Interviewer: A helical proline stands out at this site on an ArsR-family DNA-binding transcriptional regulator from Actinomycetes. The binder is an antibody Fv, numbered sequentially along each chain.

The target is: MSDGVFAALANPTRRAVLTLLQRNGPMAVGDIAAALDVVGPTLSGHLKVLRAADLVDTRRQGTTIRYVTKMSVLEGAIAELMENMRLGARNGEVSDGDD

The starting design is: VH: QVQLQESGPGLVKPSETLSLTCTVSGFSISGYPWHWVRQAPGKGLEWLGVIESDGDTDYNTPFTSRLTISVDTSKNQFSLKLSSVTAADTAVYYCARDGNGESAHWGQGTLVTVSS VL: EIVLTQSPDFQSVTPKEKVTITCRASQSIDKFLHWYQQKPDQSPKLLIKHATTLVSGIPSRFSGSGSGTDFTLTINSLEAEDAATYYCQQDLTYPLTFGQGTKLEIK

Co-folded model of the target and the binder:
């Protein structure tokens, strides 16, 4: 699960999309492209990756579709990674035979 | 700041391969799409294709069998090869960075003449 | 493929007049429409991005309007240096396409 999130974050344009949406709230694709100076096909590819990682979702407002961040997904992936690192550290410590 | 410069032979014989290189300075080409556009003398602008940041290419339909776009990240360059050229391929060739609105998005252009 | 049709193909214009060039897309392209100016022996120069946004350094006599399928480039009070060919270009989808061009000449 979190592997998809971190793979999606590996590209600077995808991070810029998330930052932009976090700052501005929901945005239509044309406004995202204009803010990031990115052609439509390139942005569509990035949004597909972000949506597959569940980092963005869409909301329909009349005839307009707007993208929104799902920050809870990012926060959850980070929390899971941190917990796995803490559990790994605990497992590497000498314990009273629990394992 | 970002500058693009096309280079290559200005004269190519019919049926041979036209080969051009775009050298990018002031910007890393890694992780960004790069485009080729051409303009025949006295004619309009024609998009040829793009190489995406992951190496995938997309070519305009008339060129799918003859066009190859490639990248050399170590030299910060990308290239165009157009095989089996005819007089109809005589044009000014431009390289361009993906996007719009930056003054350095287009190279200066280089004229390639296809003639015996 | 998205076809862009400009009008007019050619216009001879007196200095200081207002000039309007239109671009019609064969399907909606939202605001993914850009305007270029090209002078003889020069590369194209971006004037207007995203239908309405004036590029930094471009004189304010240039403006763009429209969205969807119908777009307009306006030059208020034409200057002699504005004699050029103007292209609209869409980047909503591949292949990227250009209008056929509008050539402006000074009377």
């Amino acid at each position: 699960m979190s592997d998809g999130v971190f793979a999606a974050l590996a590209n600077p344009t995808r991070r810029a999309v998330l930052t932009l949406l976090q700052r501005n709230g929901p945005m239509a694709v044309g406004d995202i492209a204009a803010a990031l100076d990115v052609v439509g096909p390139t942005l569509s590819g990035h949004l597909k990756v972000l949506r597959a990682a569940d980092l963005v979702d869409t909301r329909r407002q009349g005839t307009t579709i707007r993208y929104v961040t799902k920050m809870s997904v990012l926060e959850g992936a980070i929390a899971e990674l941190m917990e796995n690192m803490r559990l790994g550290a605990r497992n590497g410590e000498v314990s009273d035979g629990d394992d | 700041q970002v500058q693009l410069q096309e280079s290559g032979p200005g004269l190519v014989k019919p049926s041979e391969t036209l080969s051009l290189t775009c050298t990018v300075s002031g910007f890393s080409i890694s992780g960004y799409p790069w485009h080729w556009v051409r303009q025949a003398p006295g004619k309009g602008l024609e998009w040829l294709g793009v190489i995406e940041s992951d190496g995938d290419t997309d070519y305009n339909t008339p060129f799918t069998s003859r066009l190859t776009i490639s990248v050399d990240t170590s030299k910060n360059q990308f290239s165009l090869k157009l095989s089996s050229v005819t007089a109809a391929d005589t044009a000014v060739y431009y390289c361009a960075r993906d996007g719009n609105g930056e003054s350095a998005h287009w190279g200066q252009g280089t004229l390639v003449t296809v003639s015996s | 493929e998205i076809v862009l049709t400009q009008s007019p193909d050619f216009q001879s214009v007196t200095p200081k007049e207002k000039v309007t060039i239109t671009c019609r897309a064969s399907q909606s392209i939202d605001k993914f429409l850009h305007w270029y100016q090209q002078k003889p022996d020069q590369s194209p120069k971006l004037l207007i991005k995203h239908a309405t946004t004036l590029v930094s350094g471009i004189p304010s006599r240039f403006s763009g309007s429209g969205s969807g399928t119908d777009f307009t480039l306006t030059i208020n009070s034409l200057e002699a240096e504005d004699a050029a060919t103007y292209y609209c270009q869409q980047d909503l989808t591949y292949p990227l396409t250009f209008g056929q061009g509008t050539k402006l000449e000074i009377k």

How do they meet?

Designer: That proline, target Pro41, rests against light Tyr94. Heavy Pro33 meets target Thr42, while light Phe32 covers target Val29, Gly30, Ala33 and Gly40. Every structure and binding effect here is computed, not measured.

Interviewer: What does the first step, light L92Y+T93N, do?

Designer: Predicted affinity falls sharply. Light Leu92 and Thr93 only graze the target around Pro41. The variant has no reliable modelled placement, so the contacts don't explain the loss.

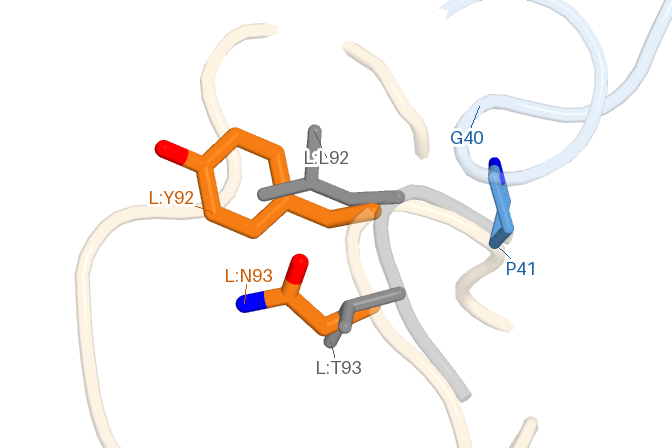
Light L92Y+T93N overlaid on the earlier pose by target Gly40 and Pro41, with old side chains gray, new ones orange and target residues blue. The close-ups each come from a single predicted structure, whose polar contacts are dashed; the text goes by what most predictions agree on, which may be fewer bonds.

Interviewer: And heavy G99S + light D91G?

Designer: We expect a much weaker binder, with no settled pose. Light Asp91 sits against target Val39 and bonds backbone to backbone with target Gly40. Glycine might loosen that loop, or serine might crowd the heavy loop near target Asp37.

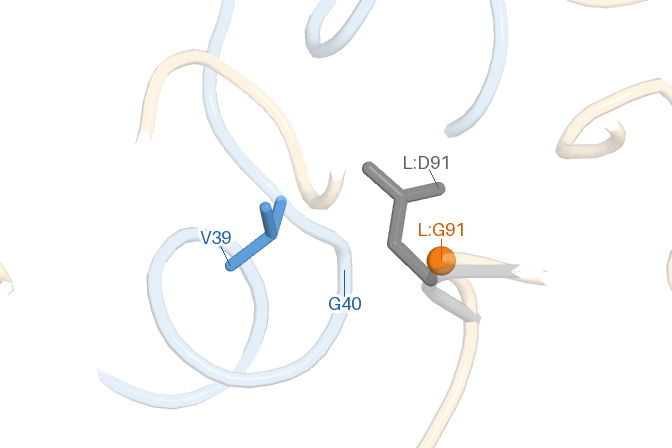
Light D91G on the earlier pose, with target Val39 and Gly40.

Interviewer: Heavy P33V?

Designer: Predicted affinity drops steeply. Proline lies against target Thr42, whereas the valine variant cannot be placed reliably. The ring's shape or rigidity may matter.

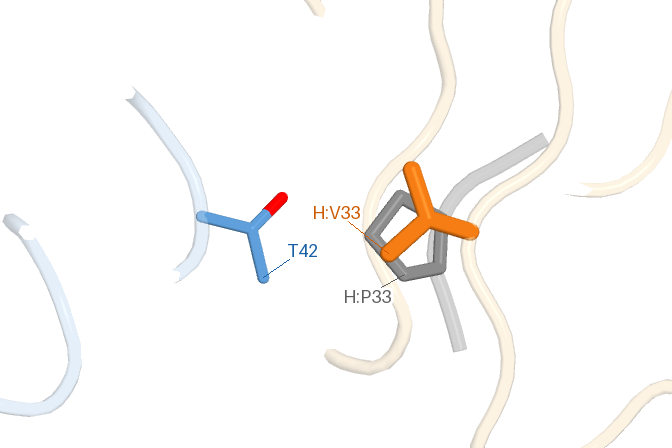
Heavy P33V on the earlier pose, beside target Thr42.

Interviewer: Heavy E102H + light Y94S?

Designer: That is expected to bind far more weakly, and its pose is uncertain. Heavy Glu102 only brushes target Asp37, while serine removes the ring against target Pro41. Either mutation could contribute.

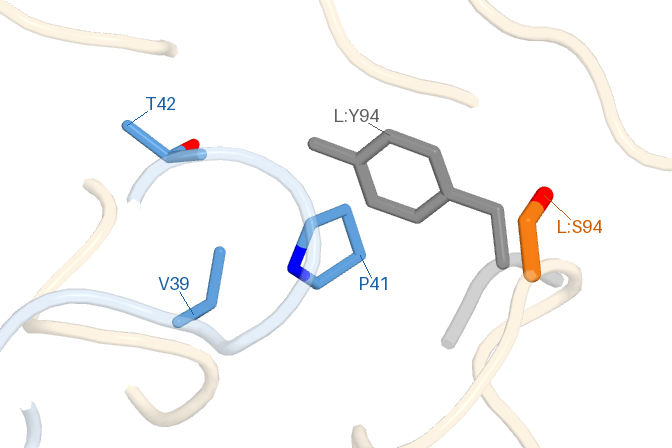
Light Y94S on the earlier pose, near target Pro41 and Thr42.

Interviewer: Light F32W+T93W?

Designer: Predicted affinity falls a long way, leaving no convincing pose. Light Phe32 fits against mostly small target residues, and light Thr93 skims target Pro41. Tryptophan may be too bulky at either position.

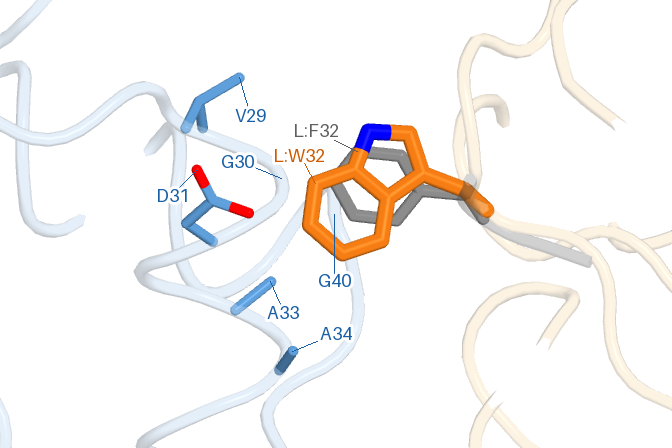
Light F32W on the earlier pose, by target Gly30, Ala33 and Gly40.

Interviewer: Light Y94L?

Designer: It gives a much weaker predicted binder, so the starting design remains the incumbent. There is no dependable pose, but hydrophobicity alone seems insufficient. Target Pro41 may want a flat aromatic face, as prolines often do.

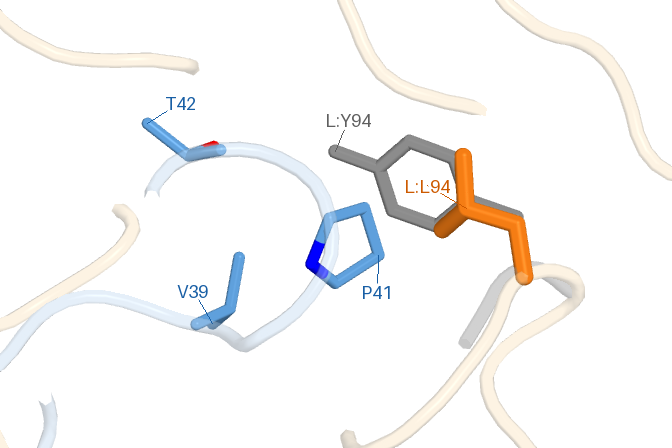
Light Y94L on the earlier pose, with target Val39, Pro41 and Thr42.

Interviewer: Light H50F?

Designer: Predicted affinity rises, making this the incumbent. Histidine contacts target Ala34; phenylalanine also reaches Ala33 and Asp37, plausibly covering the alanine methyls better. Elsewhere, the heavy Gly31 backbone gains a hydrogen bond to target Asn11, and heavy Tyr32 settles against target Pro12.

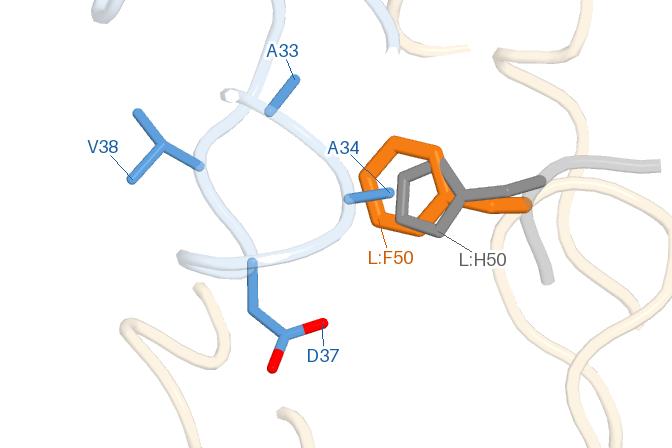
Light H50F with target Ala33, Ala34 and Asp37.

Interviewer: Light K31I+F50H?

Designer: This is expected to be a stronger binder and carries forward. Isoleucine keeps lysine's contact with target Gly30 but gives up its salt bridge to target Asp31, while histidine retreats to target Ala34. Only K31I now separates this design from the start, so it accounts for the gain over that design.

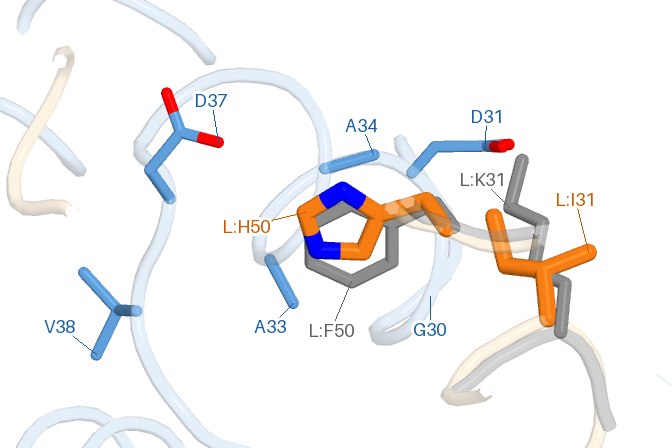
Light K31I+F50H near target Gly30, Asp31 and Ala34.

Interviewer: What about light H50F in this background?

Designer: Here predicted affinity falls. Phenylalanine adds target Ala33, but the heavy chain loses its contacts with target Asn11 and Pro12, plus the backbone bond from heavy Asn100 to target Asp37. The ring's effect seems to depend on how the whole Fv sits.

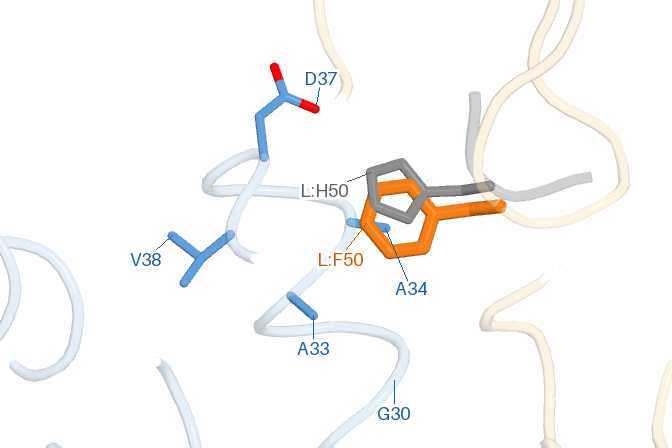
Light H50F beside target Gly30, Ala33, Ala34 and Asp37.

Interviewer: Heavy G31Q+P33T?

Designer: The prediction is a weaker binder. Glutamine touches target Pro12 in place of glycine's backbone bond to target Asn11, and threonine scarcely reaches target Thr42, where proline nestles. Either loss could matter.

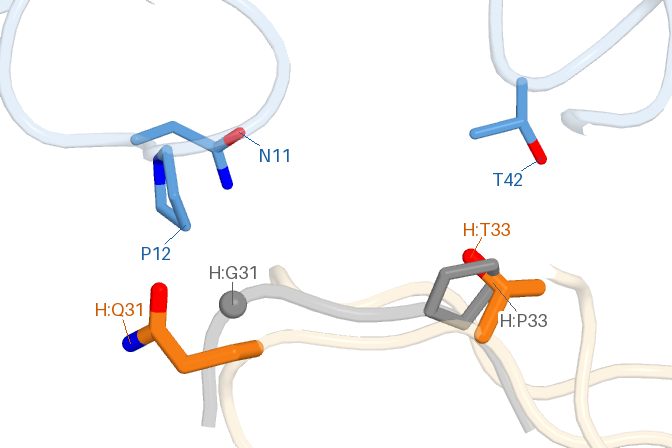
Heavy G31Q+P33T with target Asn11, Pro12 and Thr42.

Interviewer: Light D91I?

Designer: Predicted affinity holds about level, and the incumbent stays. Isoleucine preserves the contact with target Val39 and the backbone bond to Gly40, while light His50 picks up target Ala33. The charge appears dispensable.

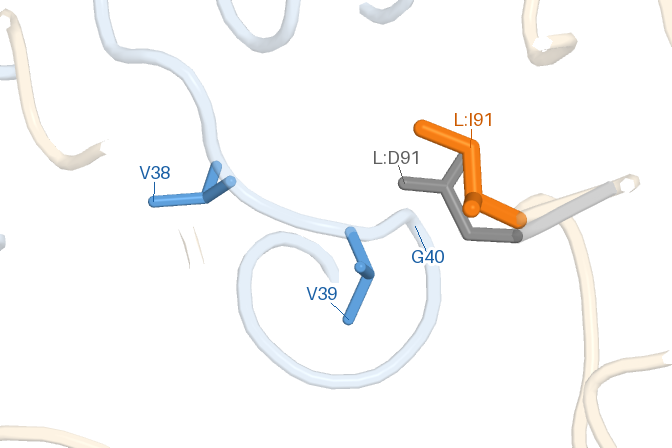
Light D91I beside target Val39 and Gly40.

Interviewer: Heavy D98F + light H50F?

Designer: Predicted affinity rises, and both mutations join the incumbent. Light Phe50 spans target Ala33, Ala34 and Asp37. Since H50F alone lowers predicted affinity in this background, D98F makes the difference, yet heavy Phe98 touches target Val39 less than aspartate does. The contacts don't explain the benefit; removing a charge near that valine might.

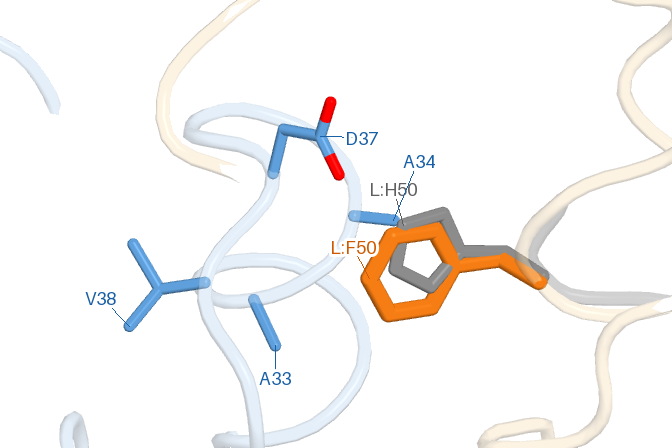
Light H50F with target Ala33, Ala34, Asp37 and Val38.

Interviewer: Light D30Y+I31L?

Designer: That step is expected to weaken binding. Tyrosine loses aspartate's faint contact with target Gly30, and leucine, like isoleucine, only grazes the target. Heavy Glu52 also stops packing against target Thr42, suggesting a wider shift.

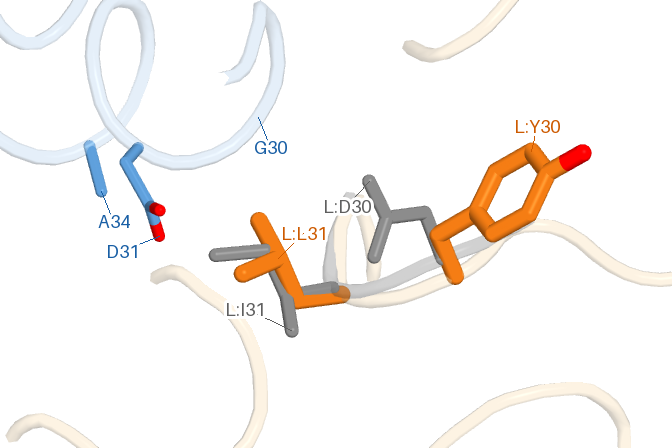
Light D30Y+I31L near target Gly30, Asp31 and Ala34.

Interviewer: Heavy Y32G+S103H?

Designer: Predicted affinity falls. Glycine removes the ring on target Pro12, while heavy position 103 still just brushes target Asp37. Hydrogen bonds vanish from heavy Gly31 and Ser53 to target Asn11, and from light Tyr94 to target Thr42. The missing ring is a plausible cause, though it isn't isolated.

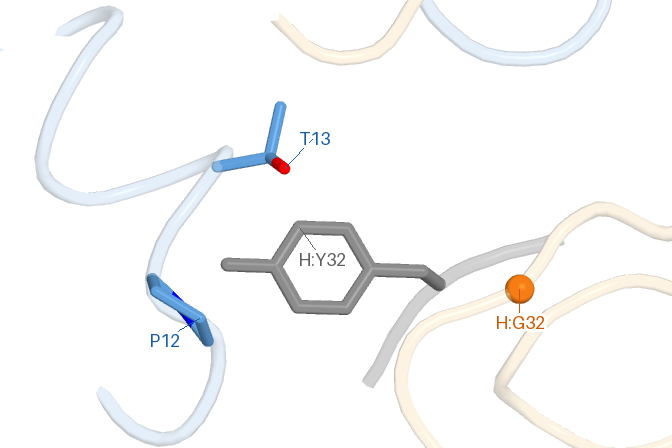
Heavy Y32G with target Pro12 and Thr13.

Interviewer: Light I31R?

Designer: Expected binding is essentially unchanged, so isoleucine stays. Where it only skims the surface, arginine bonds to the target Gly30 backbone and forms a salt bridge with target Asp31. The cost of shedding water may offset those gains.

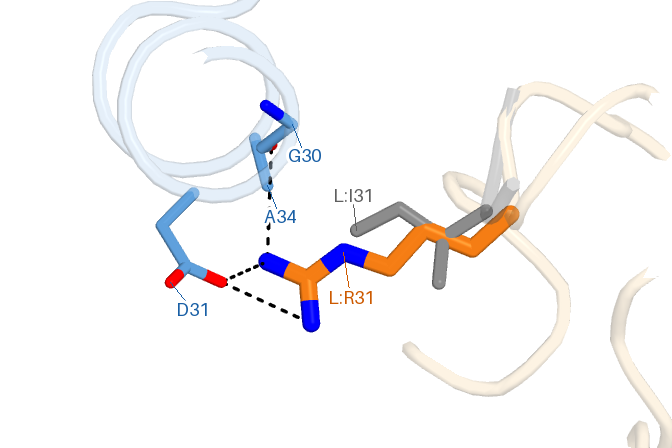
Light I31R beside target Gly30 and Asp31.

Interviewer: Heavy Y32P+S53R?

Designer: A far weaker binder is predicted. Proline abandons target Pro12, and arginine loses serine's hydrogen bond to target Asn11. The heavy Gly31 bond goes too, as do heavy Glu52's packing and light Tyr94's hydrogen bond at target Thr42. Both heavy loops may be displaced.

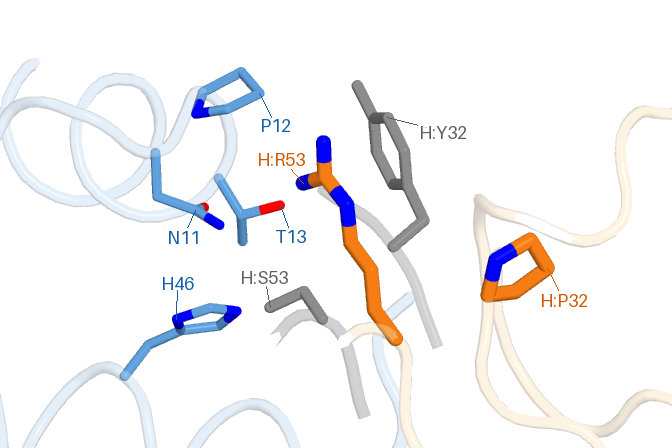
Heavy Y32P+S53R near target Asn11, Pro12 and His46.

Interviewer: Heavy P33H?

Designer: Predicted affinity plunges. Histidine keeps the contact with target Thr42 and adds a hydrogen bond, while heavy Gly101 and light Asp30 gain bonds to target Asp37 and Gly30, respectively. But heavy Gly31 and Tyr32 let go of target Asn11 and Pro12, and heavy Glu52 loses its bond to target Thr42. Proline may be holding its neighbours in place.

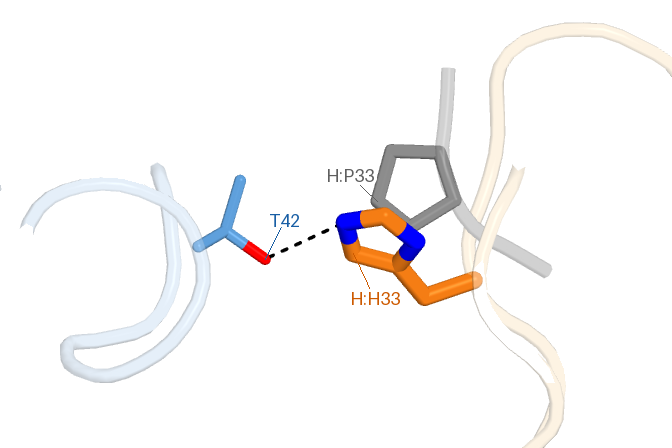
Heavy P33H beside target Thr42.

Interviewer: Which design comes out best overall?

Designer: The one carrying heavy D98F + light K31I + light H50F. It is expected to be a far stronger binder than the start, with moderate confidence in its modelled interface.

Its sequence is: VH: QVQLQESGPGLVKPSETLSLTCTVSGFSISGYPWHWVRQAPGKGLEWLGVIESDGDTDYNTPFTSRLTISVDTSKNQFSLKLSSVTAADTAVYYCARFGNGESAHWGQGTLVTVSS VL: EIVLTQSPDFQSVTPKEKVTITCRASQSIDIFLHWYQQKPDQSPKLLIKFATTLVSGIPSRFSGSGSGTDFTLTINSLEAEDAATYYCQQDLTYPLTFGQGTKLEIK

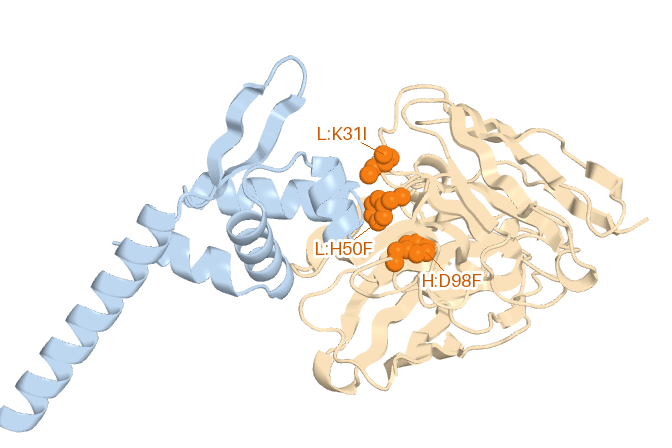
The final complex, with the target pale blue, the binder pale orange and side chains that differ from the start as orange spheres.

Interviewer: What does this target want from a binder?

Designer: The predictions favor aromatic rings over its prolines and small helical residues: light Tyr94 on target Pro41, heavy Tyr32 on target Pro12, and light Phe32 over target Gly30, Ala33 and Gly40. Light Phe50 suits target Ala33 and Ala34, but alongside light Ile31 it is favored only with heavy Phe98. Heavy position 33 prefers proline.

Around those rings, heavy Gly31 and Ser53 hydrogen-bond to target Asn11, and heavy Glu52 and light Tyr94 to target Thr42. Target Asp37 takes a backbone bond from heavy Asn100 and a salt bridge from light Lys49. Light position 91 accepts aspartate or isoleucine, both keeping the backbone bond to target Gly40, and light position 31 accepts isoleucine or arginine.

The predictions argue against removing the tyrosine rings, adding bulk around light Phe32 and Leu92, or gaining a local hydrogen bond at the expense of the grip on target Asn11 and Pro12.